Substitutions in a minibinder against Haliotis profilin

The starting design is a 63-residue minibinder that lays its second helix against profilin, an actin-binding protein, here from Haliotis.

Target sequence: MSWDEQMKYLKNCTGDKMYFGAICGKDGNVWASSCKDSMNVSKEEAATMSKICEQSSAELGNAQCGGVYLGANKFRFVRSDGDEKSVTFTRNLEDDKSKLHNGFAIETKQAVVICVCEEEGKGTAAATGACKMAEYLTSVGY

Starting design: GPPPGSEEGLRRMQAFLARLDDALRRRRKTKAARRVRRVIRRVANPGITPAEDEAAEEADDAN

This is the structural model for those sequences.
Amino acid sequence: MSWDEQMKYLKNCTGDKMYFGAICGKDGNVWASSCKDSMNVSKEEAATMSKICEQSSAELGNAQCGGVYLGANKFRFVRSDGDEKSVTFTRNLEDDKSKLHNGFAIETKQAVVICVCEEEGKGTAAATGACKMAEYLTSVGY
Amino acid sequence: GPPPGSEEGLRRMQAFLARLDDALRRRRKTKAARRVRRVIRRVANPGITPAEDEAAEEADDAN
């Protein structure tokens, strides 16, 4: 699966730490995705992520109790920020506990940007990349 | 000022609109940078209190 220009920009904004990225409509339609072997985002998962960003009580409860999913990959919900319309999520790697997949999703007017970065601990690369991508989308009308 | 519809009036109007457009572009870039800093600060400091966060935002704005 090939990258497009938007995914290359997002990866650059993370300092090349991006493991997975996607830009989706709030209805869940995937506009662009880096598609990594076992990690992807379904229409339903993207729509759920948007609802969490928008502080849906039901979806926040589901995320707190059961985590959030990107395909077959389960992440622990960390927090959401209603003011920024964003969600932080993370997972440990079963085969390398020295590394985390740090995830961040953030909304624009029309989209949700989802980013996962691989780091040796808690970090801000996914938030940095996703937020910069969100501000770019906002600057061009999304 | 110059009469509306004159060539000089039109030229001054166009110059004003260009300066306004340039000012709006700079404001958008400043707002974008503020949001990115705020988001990063909150992710890096998950225990930050609203008072601490507001103080950090005000300090950034002062620079």

The binder's V36, V39, I40 and V43 form a nonpolar stripe over the target's F104, T124, A127, T128, C131 and K132. Beside it, the binder's R35, R38 and R42 face an acidic patch made of the target's D81, E84 and E135. All structures and binding effects described here are computed, and none has been measured. Each design alters the parent, meaning the best binder so far, and is compared with it.

1. What is the expected effect of I40L with R42Y? Prediction: much weaker binding. In the parent, I40 rests on the target's T124 and T128, while R42 forms salt bridges with its D81 and E84. The new design has no reliably modelled placement. Tyrosine cannot supply the positive charge, and leucine branches differently from isoleucine, so either could be responsible. The starting design remains the parent.

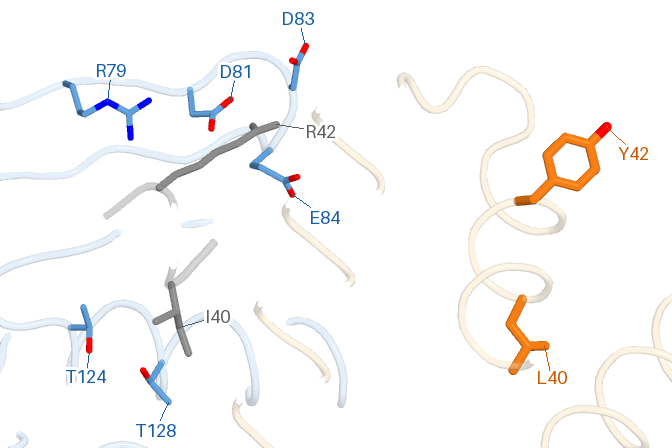
R42Y and I40L laid onto the parent's pose near target D81, E84, T124 and T128, with old side chains gray, new ones orange and target residues blue. Each close-up shows one of several predicted models, with close polar atoms joined by dashes; the text counts only contacts that most of the models share.

2. Does V36M make this a better binder? Prediction: no, a far worse one. The binder's V36 sits against the target's C131 and K132, and with methionine there the complex cannot be modelled with confidence. Both side chains are nonpolar, so the likely trouble is shape: a long, flexible chain may not fit where compact valine does. We keep V36.

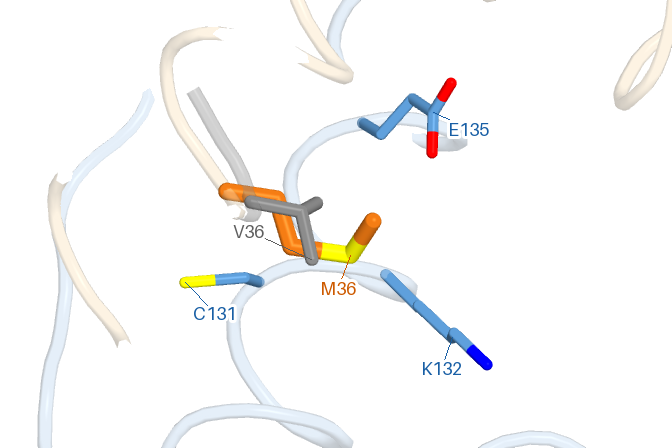
V36M beside target C131, K132 and E135.

3. R38Y: keep or toss? Prediction: toss; binding worsens sharply. The parent's R38 lies along the target's E84 and pairs with its charge. Tyrosine puts a bulky, neutral ring in that place, and no dependable pose emerges. This acidic loop probably needs a positive partner.

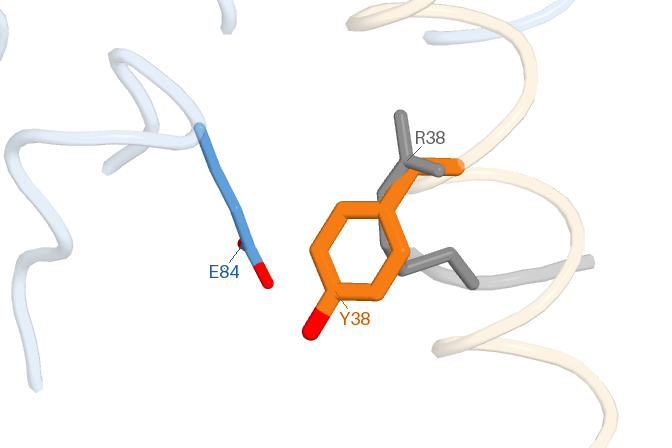
R38Y beside target E84.

4. What is the call on R35K: keep, cut or indifferent? Prediction: cut; binding falls steeply. The binder's R35 forms salt bridges with the target's E84 and E135, hydrogen-bonds to the backbone of E84 and E107, and rests against I106, C131 and E135. With lysine, the binder finds no convincing placement. Charge alone seems insufficient, presumably because arginine's longer reach and broad guanidinium group let it engage several partners at once.

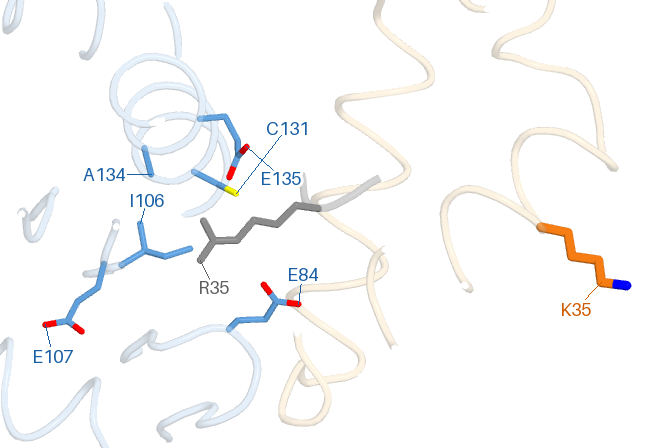
R35K laid onto the parent's pose, among target E84, I106, E107, C131 and E135.

5. Does R38K with V43I sacrifice binding strength? Prediction: yes, a great deal. In the parent, R38 pairs with the target's E84, and V43 nestles against its F104, T124 and A127. Both substitutions are conservative, yet the modelled position becomes unreliable. This design alone cannot tell us whether the shorter cation or the larger nonpolar group is at fault, and the parent stands.

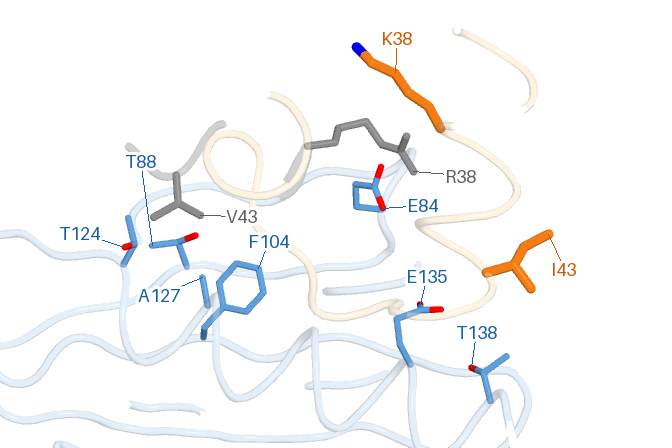
V43I and R38K laid onto the parent's pose, near target E84, F104, T124 and A127.

6. What should we expect from R38K alone? Prediction: stronger binding. Lysine keeps the salt bridge to the target's E84, though it loses arginine's packing there. The pose shifts and new contacts appear: the binder's P4 meets target Y142, its G9 backbone hydrogen-bonds to target Y136, and its L10 meets target E5. The gain may come from this repositioning, although the contacts do not show why lysine prompts it. The result also points to V43I as the problem in design 5, perhaps through crowding. The R38K design becomes the parent.

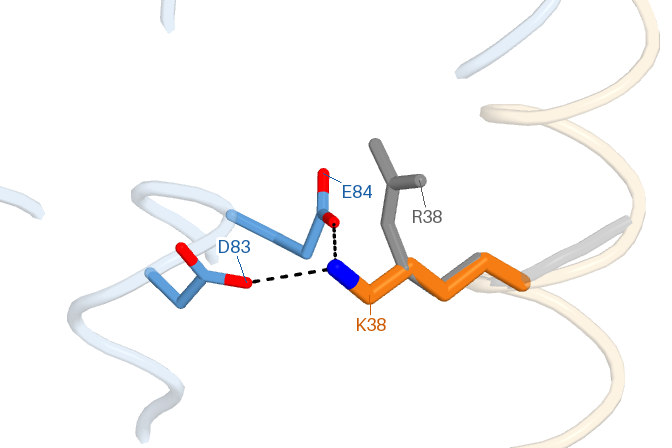
R38K beside target D83 and E84.

7. Do L10G and L20Y together improve the binder? Prediction: no, they make it much worse. These first-helix leucines touch the target's E5 and K132, respectively, and neither replacement holds a lasting contact. The binder moves, and although its P4 reaches target W31, its M13 leaves target Q6 and Y9, and its G9 loses the hydrogen bond to target Y136. Glycine may loosen the helix, or tyrosine may be too bulky; we cannot separate the effects. Both leucines stay.

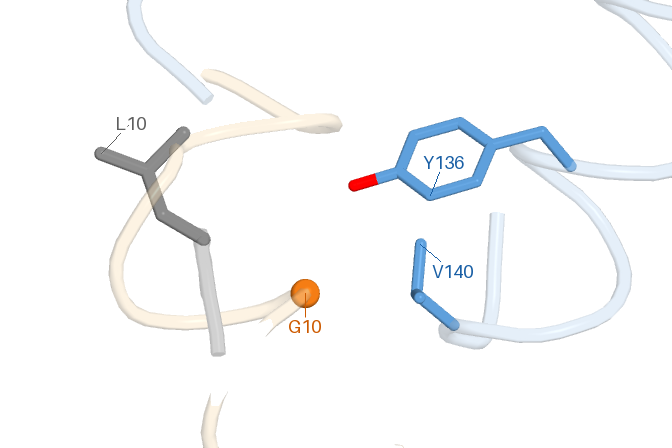
L10G, with the parent laid onto the new pose and target Y136 and V140 drawn.

8. G5L with I40V: keep or toss? Prediction: keep; binding improves. In the binder's opening loop, G5 only grazes the target's S2 and Q6, whereas leucine settles against its W3. On the second helix, V40 retains isoleucine's contacts with target T124 and T128. The binder's E7 and L10 also gain target M1, while its P4 leaves target Y142. Covering tryptophan with leucine is a plausible source of the gain, but the smaller valine may contribute too. Both substitutions join R38K in the new parent.

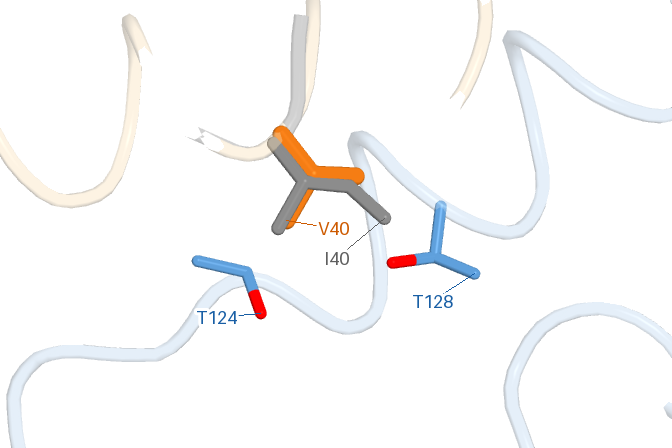
I40V beside target T124 and T128.

9. Keep, cut or indifferent on S6N with E7R? Prediction: indifferent; binding is about level. The parent's S6 brushes the target's M1 and its E7 rests on it, but neither new residue stays in touch with the target. The binder's L10 also leaves M1, while its L5 picks up target Q6. Contacts with the very tip of the target chain appear to matter little. The parent is unchanged.

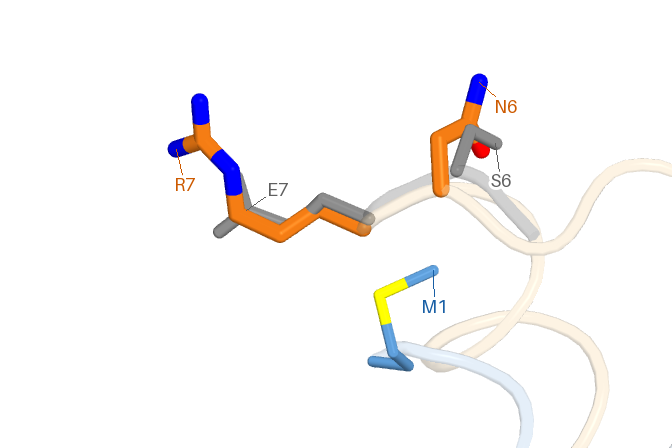
E7R and S6N near target M1.

10. Does P3A with L20F cost binding strength? Prediction: yes, heavily. The binder's P3 lies against the target's aromatic W3, W31 and Y142, whereas alanine scarcely reaches W3. F20 keeps leucine's contact with target K132 and adds E135. The binder's P2, P4 and R35 gain some packing, but L5 leaves target W3 and R35 no longer packs against target E135. Losing proline's rigid ring is a reasonable explanation, yet designs 7 and 10 both put an aromatic at binder position 20, so that remains a suspect. Neither substitution is kept.

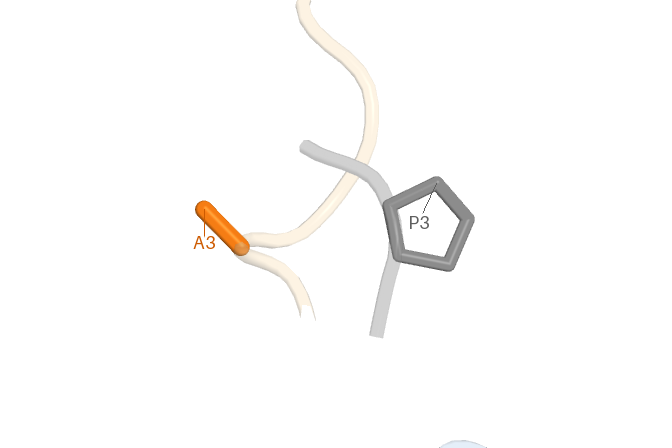
P3A, with the parent laid onto the new pose and no target residue near enough to draw.

11. How is R12E expected to affect binding? Prediction: little or no effect. The binder's R12 only skims the target's Y136 and V140, and glutamate skims just Y136. Elsewhere, the binder's L5 adds target Q6. Reversing the charge is probably tolerated because this first-helix position lies at the rim and has no salt bridge to lose. The parent keeps R12.

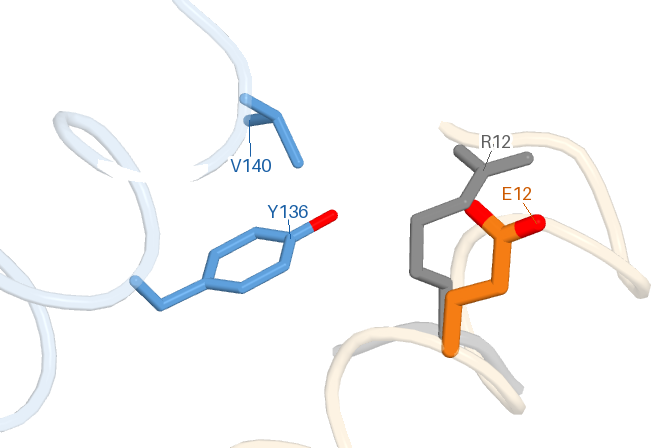
R12E near target Y136 and V140.

12. Is the binder better with F16Q? Prediction: no, it is worse. The binder's F16 spreads across E135, Y136 and S139 on a target helix, while glutamine holds only Y136. The binder's E7 and L10 also leave target M1, and its L5 gains target Q6. A broad, nonpolar ring seems to cover this surface better than a narrow, polar side chain, so F16 stays.

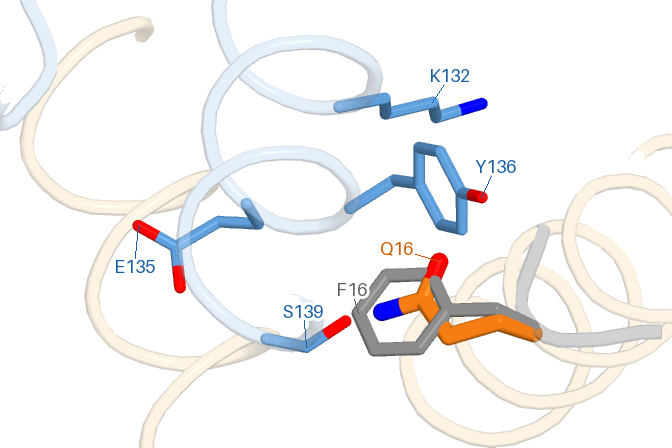
F16Q against target K132, E135, Y136 and S139.

13. L10F: keep or toss? Prediction: either; binding is essentially unaffected. The binder's L10 touches the target's M1 and E5. Phenylalanine gives up M1, keeps E5, and extends along the target helix to Q6 and Y9. There appears to be room for a ring, but touching more residues brings no predicted advantage here. We continue with leucine.

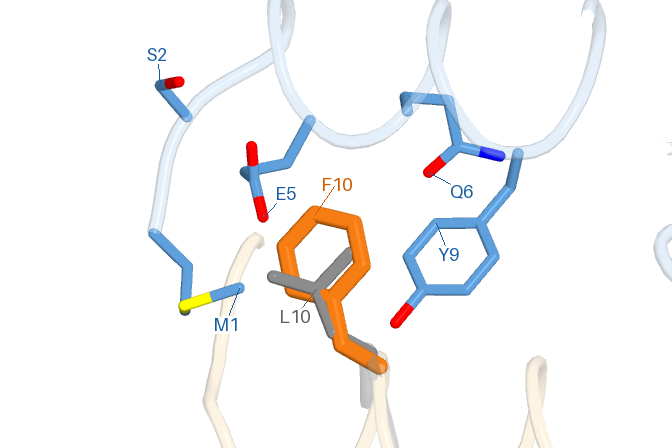
L10F beside target M1, E5, Q6 and Y9.

14. What is the call on E7I with A32I? Prediction: indifferent; binding stays roughly flat. I7 drops glutamate's contact with the target's M1, while I32, on the second helix, touches target E135 as alanine does. Some packing disappears elsewhere: binder P3 with target W3, binder R35 with target E135, and binder V36 with target K132. The contacts do not explain why these losses are tolerated. The parent stays.

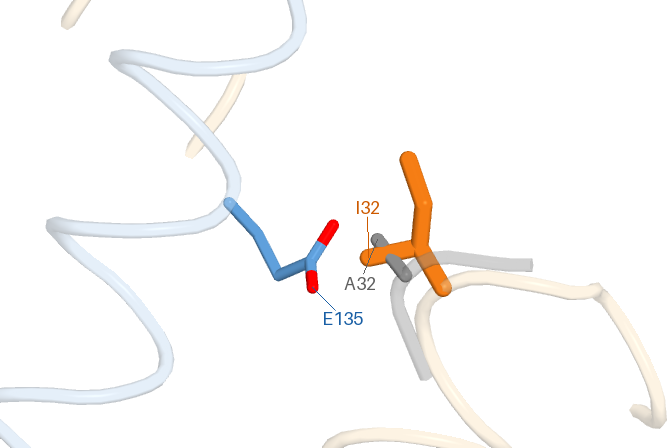
A32I beside target E135.

15. Does L17I sacrifice binding strength? Prediction: no, strength is about preserved. The binder's L17 spans the target's C13 and K132, and isoleucine keeps only C13. A nonpolar side chain of the same size appears to be enough. The binder's E7 and L10 again leave target M1, this time without a predicted penalty, which suggests that the cost in design 12 comes from losing the ring. L17 is retained.

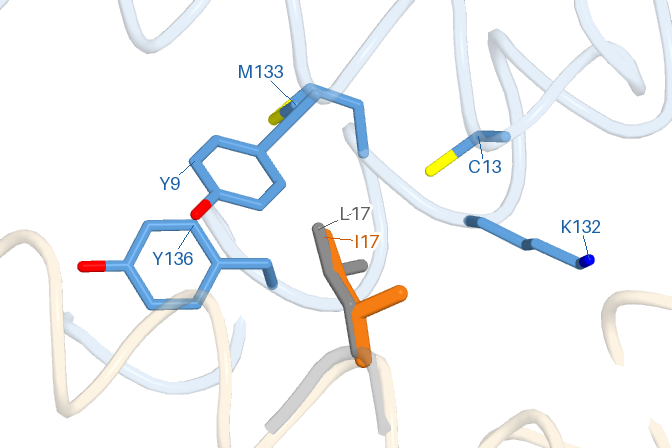
L17I among target Y9, C13, K132, M133 and Y136.

16. What is the expected effect of V36N with V40Q? Prediction: greatly diminished binding. In the parent, V36 covers the target's C131 and K132, and V40 covers its T124 and T128. With amides at both positions, no trustworthy pose is found. Burying polar groups without good hydrogen-bond partners is a likely cause, though we cannot divide the blame. Both valines stay.

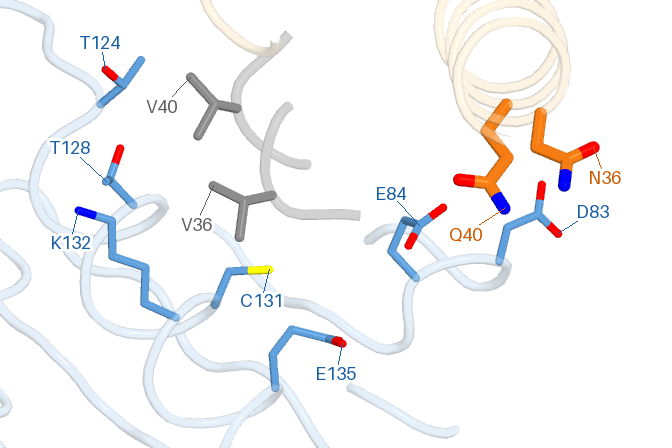
V40Q and V36N laid onto the parent's pose, near target T124, T128, C131 and K132.

The best binder overall is design 8, which carries G5L, R38K and I40V. It is predicted to bind far better than the starting design, and its interface is modelled with confidence.

Final design: GPPPLSEEGLRRMQAFLARLDDALRRRRKTKAARRVRKVVRRVANPGITPAEDEAAEEADDAN

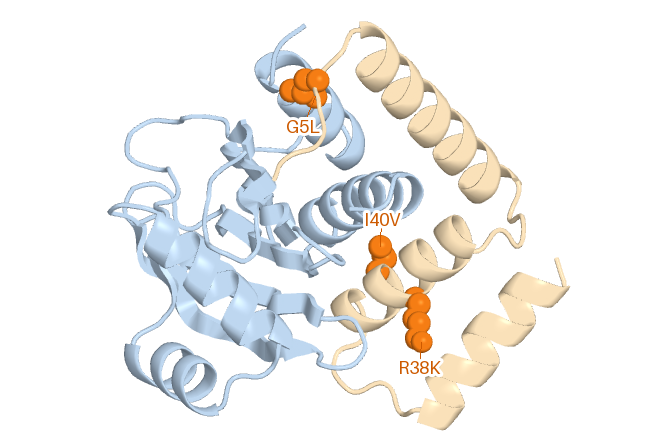
The whole final complex, with the target pale blue, the binder pale orange and the side chains that differ from the start shown as orange spheres.

What does this target want from a binder? Along the second helix, the predictions favor compact, branched, nonpolar side chains, with valines at 36, 39, 40 and 43 covering the target's surface from F104 and T124 to K132. They disfavor methionine at 36, amides at 36 and 40 together, and apparently isoleucine at 43. Facing the target's acidic D81, D83, E84 and E135, they favor positive charge of a particular shape: arginine at binder position 35, lysine at 38 and, on less direct evidence, arginine at 42. Designs with tyrosine at 38 or 42 fare poorly.

The first helix and opening loop complete the modelled interface. The predictions favor the binder's F16 over target Y136, in a pose where its M13 and L17 add nonpolar packing and its D21 pairs with target K132. Paired substitutions also suggest keeping the binder's P3 and L5 against the aromatic patch around target W3, and avoiding glycine at binder position 10 and aromatics at 20. Binder positions 6, 7, 12 and 32 accept the replacements tried, and 10 and 17 accept another nonpolar residue, but none of those changes brings a predicted gain.